# Fitting a Helical Minibinder to a DUF86 Protein

The target's only tryptophan sits among leucines, isoleucines and methionines on a largely helical binding surface. That target is a DUF86 domain-containing protein from unclassified Comamonadaceae, possibly a single domain of it, and the binder is a 78-residue miniprotein. All structures here were modeled, so every effect on binding is a prediction rather than a measurement.

Target sequence: MKSSRVADGLDHMLEAAQQAYVYVEGLAQEDFEEDKRAKQAVILNLIIIGEEATKLLKDEEAFVNQQPEIAWRGMKGMRNRIA

Starting binder: MSKKEEEEIIKETAKALKRFITMLDIYGNLGIFQPSSMTPEEWKKKIDRELDKAAFIHLKAFIKFFKLMLKKEKEANQ

Computed backbone of the complex, before any changes:
């Protein structure tokens, strides 16, 4: 179960990134800029990614330390963007 | 996939994430970063566009990165 916690977290983060990309890929930039619902959907999925990164930082530090170039703590802060 | 290719995905993701975080910081502090050659409206419009562009790059990099990390984690459990 312990290695599945990292895999489960990564799977959730991947699903959220893919869901966010669906909202962005389907729109031209000007359309996205004026689409409050698409912006809110992207924000929600970035919050999910940030919360999963927070769990990894707390519970799976060995995994996080394998990739020190990645701003894992910065993922936590992504939720602050407001559409 | 080679170790070199994996390192490139990680570096691309680190770079894209830093860029996105930087754009978020500029967006939250528009007045501080505003160049004297632009009106506040011109500056905000420019930063809004740059943030949207960074979101595309950052999300694409995340997808590649999380796919790679998930693959490596599943292989380590076999």
């Amino acid at each position: 179960m312990k290695s599945s916690r990292v895999a489960d977290g990564l799977d959730h983060m991947l699903e959220a990134a893919q869901q966010a990309y669906v909202y962005v890929e389907g729109l031209a930039q000007e359309d996205f800029e004026e689409d409050k619902r698409a912006k809110q959907a992207v924000i929600l999925n970035l919050i999910i990614i940030g919360e999963e990164a927070t769990k990894l930082l707390k519970d799976e530090e060995a995994f996080v330390n394998q990739q020190p170039e990645i701003a894992w703590r910065g993922m936590k802060g992504m939720r602050n963007r407001i559409a | 996939m080679s170790k070199k290719e994996e390192e490139e995905i990680i570096k691309e993701t680190a770079k894209a994430l830093k860029r996105f975080i930087t754009m978020l910081d500029i967006y939250g502090n528009l007045g501080i970063f505003q160049p004297s050659s632009m009106t506040p409206e011109e500056w905000k419009k420019k930063i809004d566009r740059e943030l949207d562009k960074a979101a595309f790059i950052h999300l694409k990099a995340f997808i590649k990165f999380f796919k790679l990390m998930l693959k490596k984690e599943k292989e380590a459990n076999q």

Each design was made from the best one so far, the current lead, and compared with it. Edits always refer to binder residues.

## Design 1

Lys53Glu + Ala55Leu altered helix 2, where Lys53 touched target Gln29 and Ala55 made no lasting contact. Predicted affinity rose sharply, and this became the current lead. Glu53 had no steady partner, whereas Leu55 reached target Val24, Phe32, Val42 and Leu46. Filling that hydrophobic patch probably explained the gain, although neither edit was tested alone.

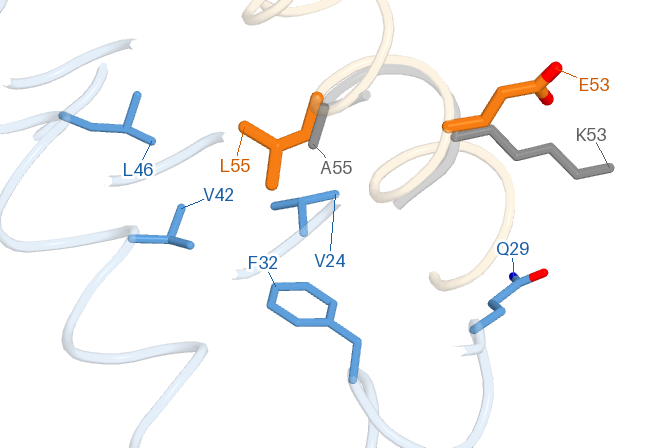
Ala55Leu and Lys53Glu near target Val24, Gln29, Phe32, Val42 and Leu46, with old side chains gray, new ones orange and target residues blue. The close-ups each come from a single predicted structure, whose polar contacts are dashed; only those that persist from model to model count as bonds in the text.

## Design 2

In Ala14Ile + Phe62Trp, the alanine in helix 1 had touched target Glu69, and the phenylalanine in helix 2 target Ile49 and Met75. Predicted affinity fell. Ile14 met target Ile70, while Trp62 lay against target Leu46, Ile49 and Met78. Several helix 1 contacts shifted, suggesting that the larger ring was awkward to accommodate.

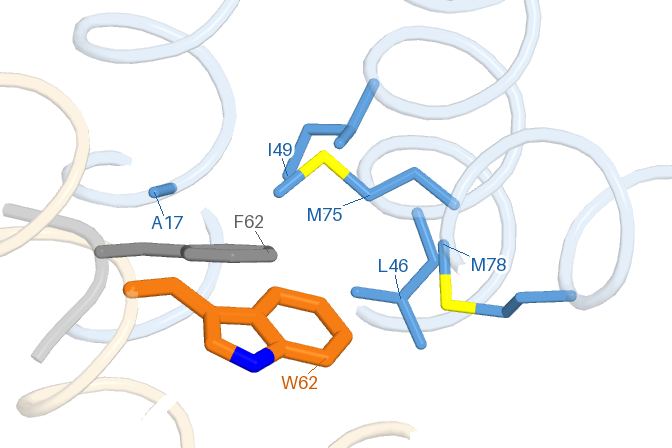
Phe62Trp beside target Leu46, Ile49, Met75 and Met78.

## Design 3

Asp52Phe + Phe56Val replaced an aspartate beside target Phe32, close to the like charge of Glu33, and a ring touching target Tyr21, Val24 and Glu25. Predicted affinity rose, making this the current lead. Phe52 spread across target Val24, Leu27, Ala28, Gln29 and Phe32, while Val56 kept only Val24. Exchanging charge repulsion for nonpolar packing likely helped.

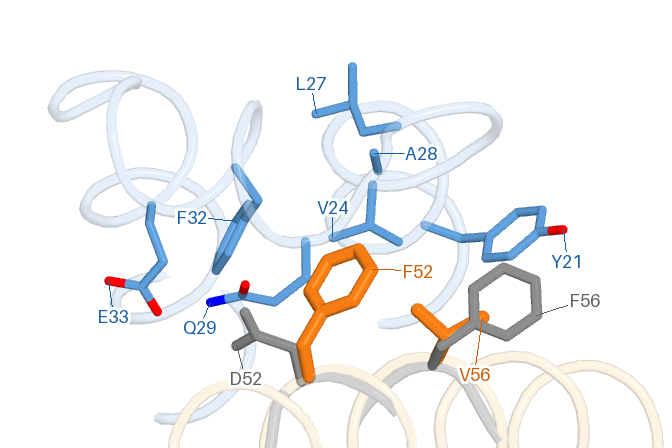
Asp52Phe and Phe56Val near target Tyr21, Val24, Leu27, Phe32 and Glu33.

## Design 4

Leu55Phe + Leu70Val + Lys74Leu + Asn77Val ran along helix 2. Leu55 had contacted target Phe32 and Val42, Leu70 target Ala7, Leu10 and Asp11, and Asn77 target Lys2; Lys74 had no steady partner. Predicted affinity fell steeply. Phe55 traded target Phe32 for Leu46, Val70 lost target Ala7, and Leu74 and Val77 touched target Ala7 and Ser3, respectively. Excess bulk at 55 or reduced reach at 70 may have been responsible.

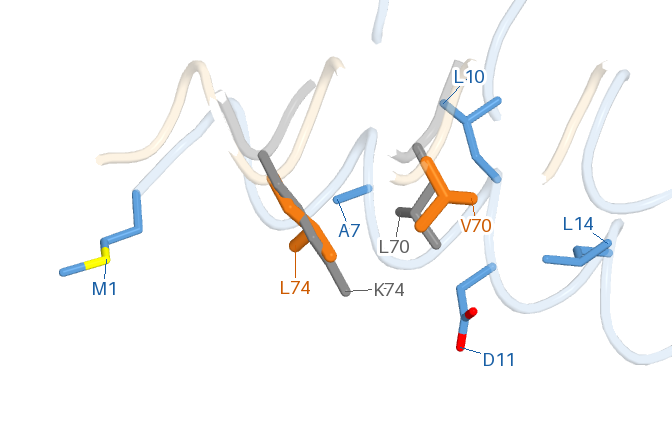
Leu70Val and Lys74Leu near target Ala7, Leu10 and Asp11.

## Design 5

Phe20Met + Phe52Asn removed two rings, one in helix 1 against target Leu46 and Met78, the other on the patch spanning target Val24 to Phe32. The result was a fall in predicted affinity. Met20 only grazed target Met78, and Asn52 only Gln29 and Phe32. Neither apparently replaced the broad nonpolar surface of a phenylalanine.

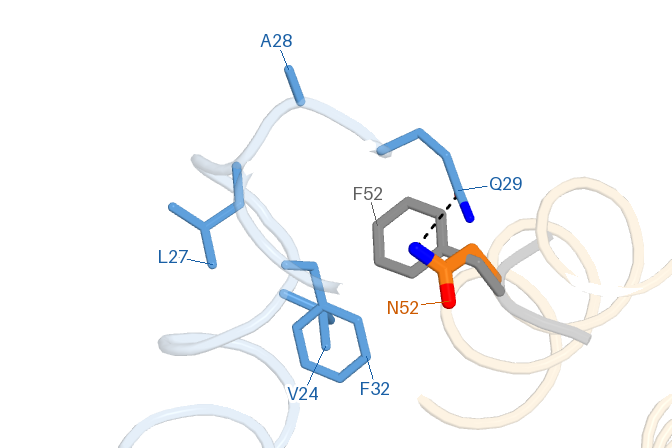
Phe52Asn beside target Val24, Leu27, Gln29 and Phe32.

## Design 6

Ala14Phe + Arg49His changed the alanine next to target Glu69 and a helix 2 arginine that brushed target Gln29 and Glu30. Predicted affinity held about level, and the current lead stayed. Phe14 met target Ile70 and His49 met Gln29. Helix 1 gained some contacts and lost others, which perhaps canceled out.

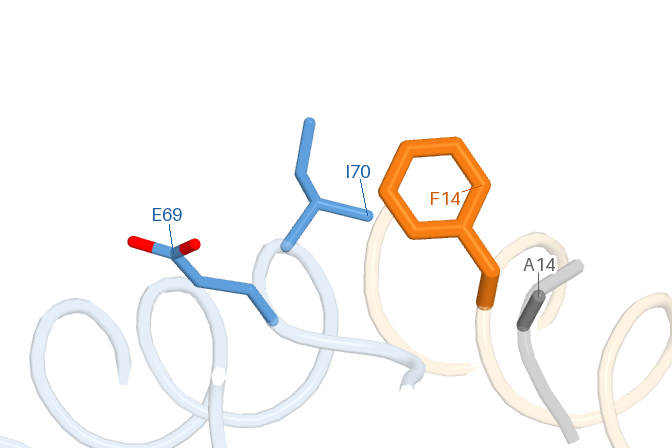
Ala14Phe beside target Glu69 and Ile70.

## Design 7

Ile21Phe + Phe66Trp enlarged a residue in each helix: Ile21 had rested on target Gly74, and Phe66 on target Met13, Leu14 and Met75. A large fall in predicted affinity followed. Yet Phe21 added target Ala71, Met75 and Met78, and Trp66 added target Leu10 and Trp72. The contacts alone did not explain the loss; crowding was one possibility.

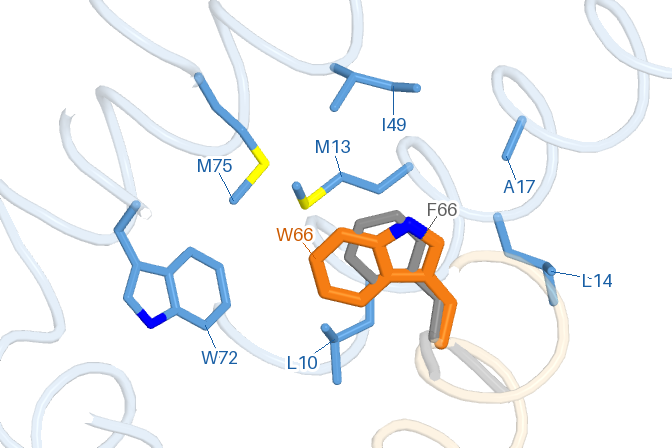
Phe66Trp among target Leu10, Met13, Leu14, Trp72 and Met75.

## Design 8

The edits were Leu24Tyr + Phe52Arg + Leu59Val + Lys60Arg. Leu24, in helix 1, had touched target Met78, Phe52 the patch around target Phe32, Leu59 target Ala20 and Tyr21, and Lys60 that same tyrosine. Predicted affinity fell far below the current lead's. New hydrogen bonds ran from Tyr24 to the target backbone at Arg79 and Asn80, from Arg52 to the backbone at Val24 and Leu27, and from Arg60 to Tyr21. Val59 added target Ala17. The polar contacts may not have repaid the cost of shedding water and losing the Phe52 ring.

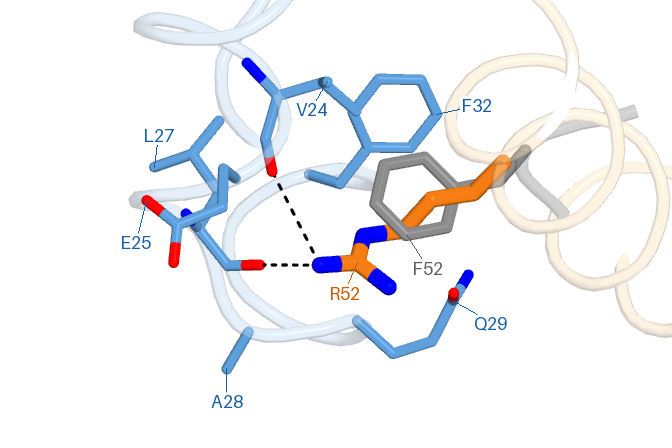
Phe52Arg beside target Val24, Leu27, Gln29 and Phe32.

## Design 9

Ala14Ile + His58Asn + Leu70Ile + Lys72Leu spanned both helices. Ala14 had touched target Glu69, His58 had grazed target Leu46 and Met78, Leu70 had met target Ala7, Leu10 and Asp11, and Lys72 had no lasting contact. Predicted affinity rose, and all four edits entered the current lead. Ile14 reached target Ile70, while the binder's own Ile70 settled against target Leu10 and Leu14. Asn58 and Leu72 only skimmed target Met78 and Gln67, respectively. Better nonpolar matching was plausible, but no edit could be singled out. Ala14Ile had also appeared in design 2, which cast more suspicion on Trp62 there.

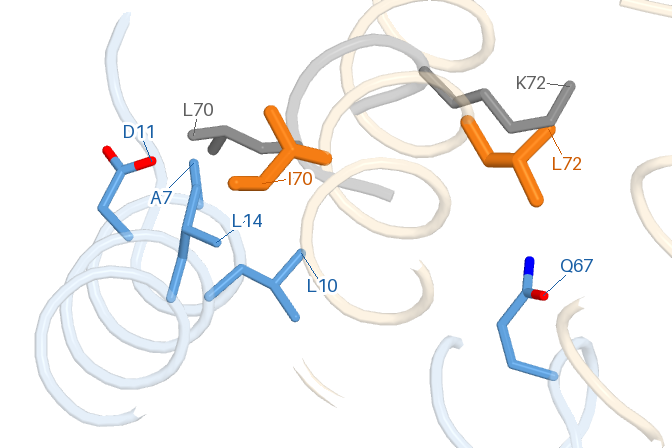
Leu70Ile and Lys72Leu near target Leu10, Leu14 and Gln67.

## Design 10

Leu24Gly + Val56Ala + Glu73Phe + Lys74Ala came next. Leu24 now contacted target Arg81 and Ile82, and Val56 target Val24. Glu73 hydrogen-bonded to target Ser4 and touched Val6, Ala7 and Leu10, while Lys74 was unpaired. Predicted affinity fell heavily. Gly24 and Ala74 had no steady contacts, Ala56 scarcely reached the target, and Phe73 gained target Phe63 but lost the hydrogen bond. Lost packing probably contributed, as might glycine's tendency to weaken helices.

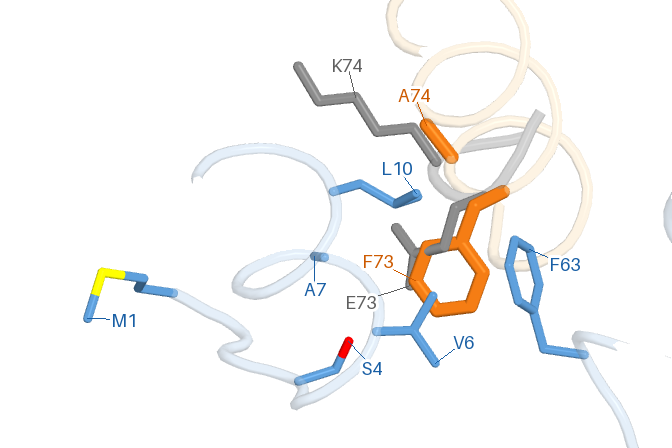
Glu73Phe and Lys74Ala near target Ser4, Val6, Ala7 and Phe63.

## Design 11

Lys18Arg + Leu59Glu changed a helix 1 lysine that brushed target Ile70 and the leucine against target Ala20 and Tyr21. Predicted affinity fell drastically. The binder could not be placed reliably, so its new contacts were unknown. Forcing a carboxylate into a nonpolar site seemed a likelier cause than the conservative edit at 18.

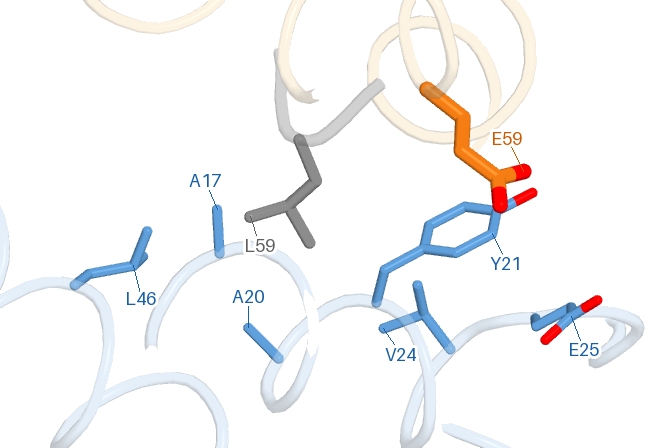
Leu59Glu near target Ala20, Tyr21 and Val24, with the variant laid onto the earlier design's pose.

## Design 12

In Ile21Thr + Asp48Lys + Ile57Lys + Ile70Leu, Ile21 had touched target Gly74, Met78 and Arg81, and Asp48 had lain near the like-charged target Glu33. Ile57 had no steady partner, and Ile70 met target Leu10 and Leu14. Predicted affinity was essentially unchanged, leaving the current lead in place. Thr21 kept only target Arg81, Lys48 formed a salt bridge with target Glu33, Lys57 stayed free, and Leu70 added target Ala7 and Asp11. Gains and losses may have balanced.

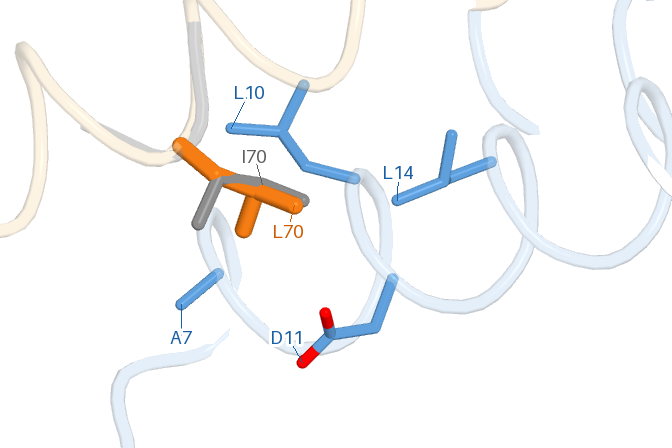
Ile70Leu beside target Ala7, Leu10, Asp11 and Leu14.

## Design 13

Ile10Val + Leu17Phe + Lys60Arg + Phe66Lys involved both helices. Ile10 had touched target Pro68, Leu17 target Ala71, Gly74, Met75 and Met78, and Lys60 target Tyr21. Phe66 had nestled among target Met13, Leu14, Ala17, Ile49, Trp72 and Met75. Predicted affinity fell severely, and no trustworthy binding pose emerged. A charge in that hydrophobic pocket was the chief suspect, though Phe17 might also have crowded its site.

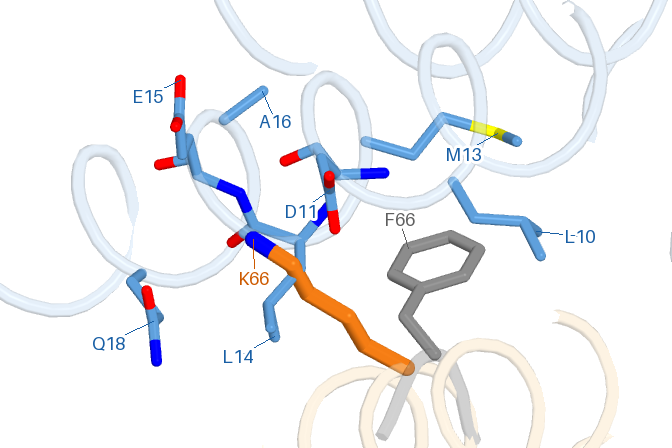
Phe66Lys near target Leu10, Met13 and Leu14, with the variant superposed on the earlier design's pose.

## Design 14

Ile10Val + Phe66Ile + Lys67Leu + Met69His revisited positions 10 and 66, along with Lys67 against target Leu14 and Met69 against target Leu10, Gln67 and Trp72. The fall in predicted affinity was large. Ile66 touched only target Leu10 and Leu14, His69 kept only Leu10, Leu67 retained Leu14, and Val10 grazed Gln67. Both 66 and 69 had lost target Trp72, suggesting an underfilled pocket.

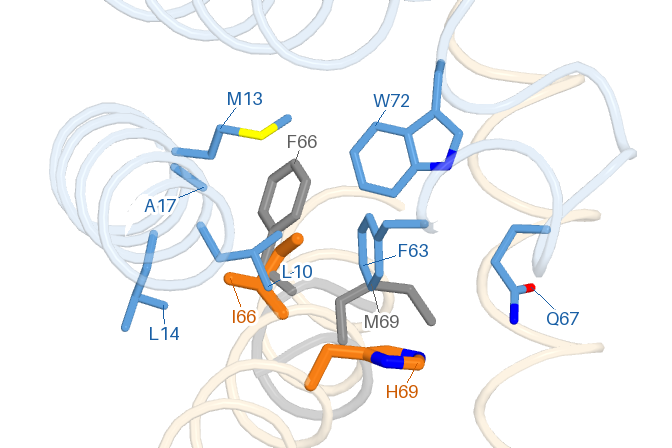
Phe66Ile and Met69His near target Leu10, Leu14, Gln67 and Trp72.

## Design 15

Lys11Glu + Ile32Ala + Arg49Lys + Ile70Leu changed two residues without steady contacts, in helix 1 and the loop, plus Arg49, salt-bridged to target Glu30, and Ile70, beside target Leu10 and Leu14. Predicted affinity hardly moved, so the edits were not kept. Glu11 and Ala32 remained unpaired, Lys49 merely brushed target Gln29, and Leu70 again added target Ala7 and Asp11. The lost salt bridge appeared to matter little.

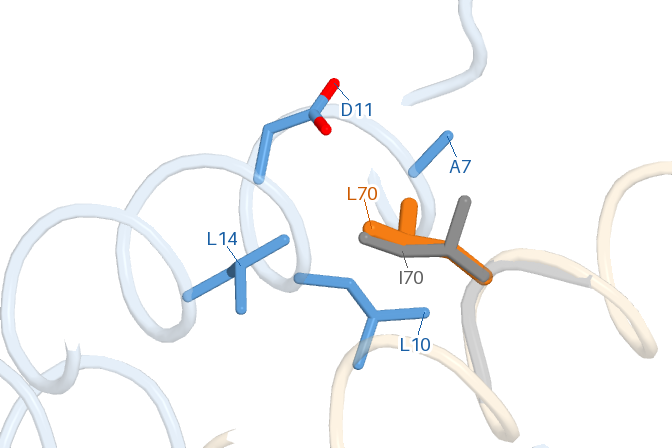
Ile70Leu near target Ala7, Leu10, Asp11 and Leu14.

## Design 16

Phe62Leu + Lys74Leu replaced the ring against target Ile49, Met75 and Met78, and a lysine with no lasting partner. Predicted affinity remained about the same, and the current lead stood. Leu62 kept only target Met75, and Leu74 made no steady contact. Position 62 apparently tolerated a smaller hydrophobic side chain.

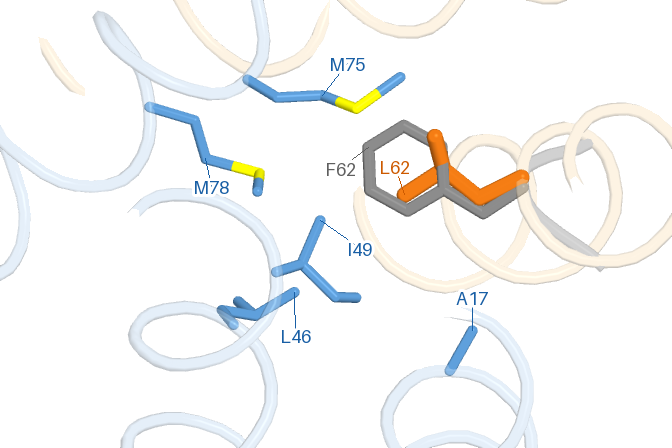
Phe62Leu beside target Ile49, Met75 and Met78.

## Design 17

In Leu24Tyr + Ile63Leu + Ile70Tyr + Leu72Thr, Leu24 had contacted target Arg81 and Ile82, and Ile63 target Leu14, Ala17, Gln18 and Tyr21. Ile70 had met target Leu10 and Leu14, while Leu72 skimmed target Gln67. Predicted affinity fell sharply, and the binder's placement became uncertain. The two tyrosines may have been too bulky, but no contacts were available to check this.

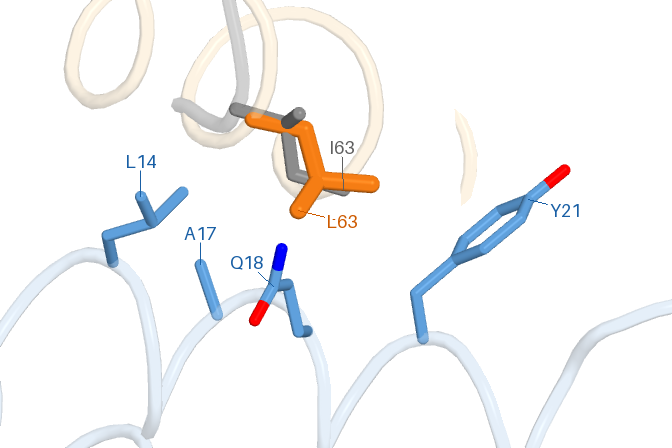
Ile63Leu near target Leu14, Ala17, Gln18 and Tyr21.

## What the target wants from a binder

Design 9 was best overall, with a confidently modeled interface and predicted affinity far above the starting binder's. It carried Ala14Ile + Asp52Phe + Lys53Glu + Ala55Leu + Phe56Val + His58Asn + Leu70Ile + Lys72Leu.

Final binder: MSKKEEEEIIKETIKALKRFITMLDIYGNLGIFQPSSMTPEEWKKKIDRELFEALVINLKAFIKFFKLMIKLEKEANQ

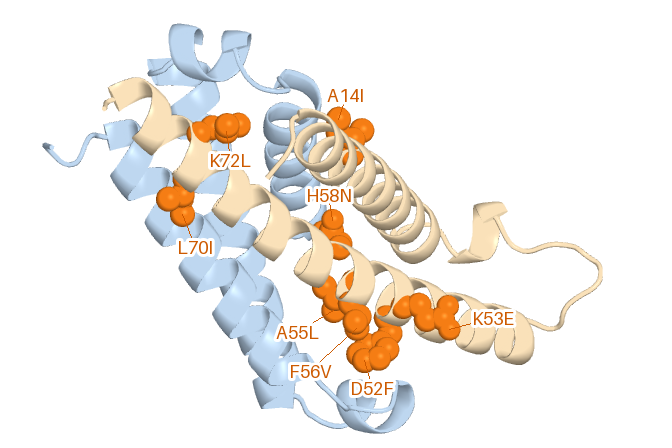
The final complex, with the target pale blue, the binder pale orange and side chains that differ from the start as orange spheres.

Because edits came in groups, each positional preference is an inference. The predictions favor a continuous hydrophobic stripe on binder helix 2: Phe52 and Leu55 around target Phe32, Leu59 and Ile63 beside target Tyr21, Phe66 and Met69 against target Trp72, and isoleucine or leucine at 70 over target Leu10. Position 62 appears to accept phenylalanine or leucine. On helix 1, they favor keeping Leu17 and Phe20 against target Met78, and Leu24 beside target Ile82.

The same predictions argue against charges at 52, 59 and 66, tryptophan at 62 or 66, and glycine or tyrosine at 24. Extra contacts, hydrogen bonds and edge salt bridges did not reliably raise predicted affinity; nonpolar side chains sized to their pockets were the better guide.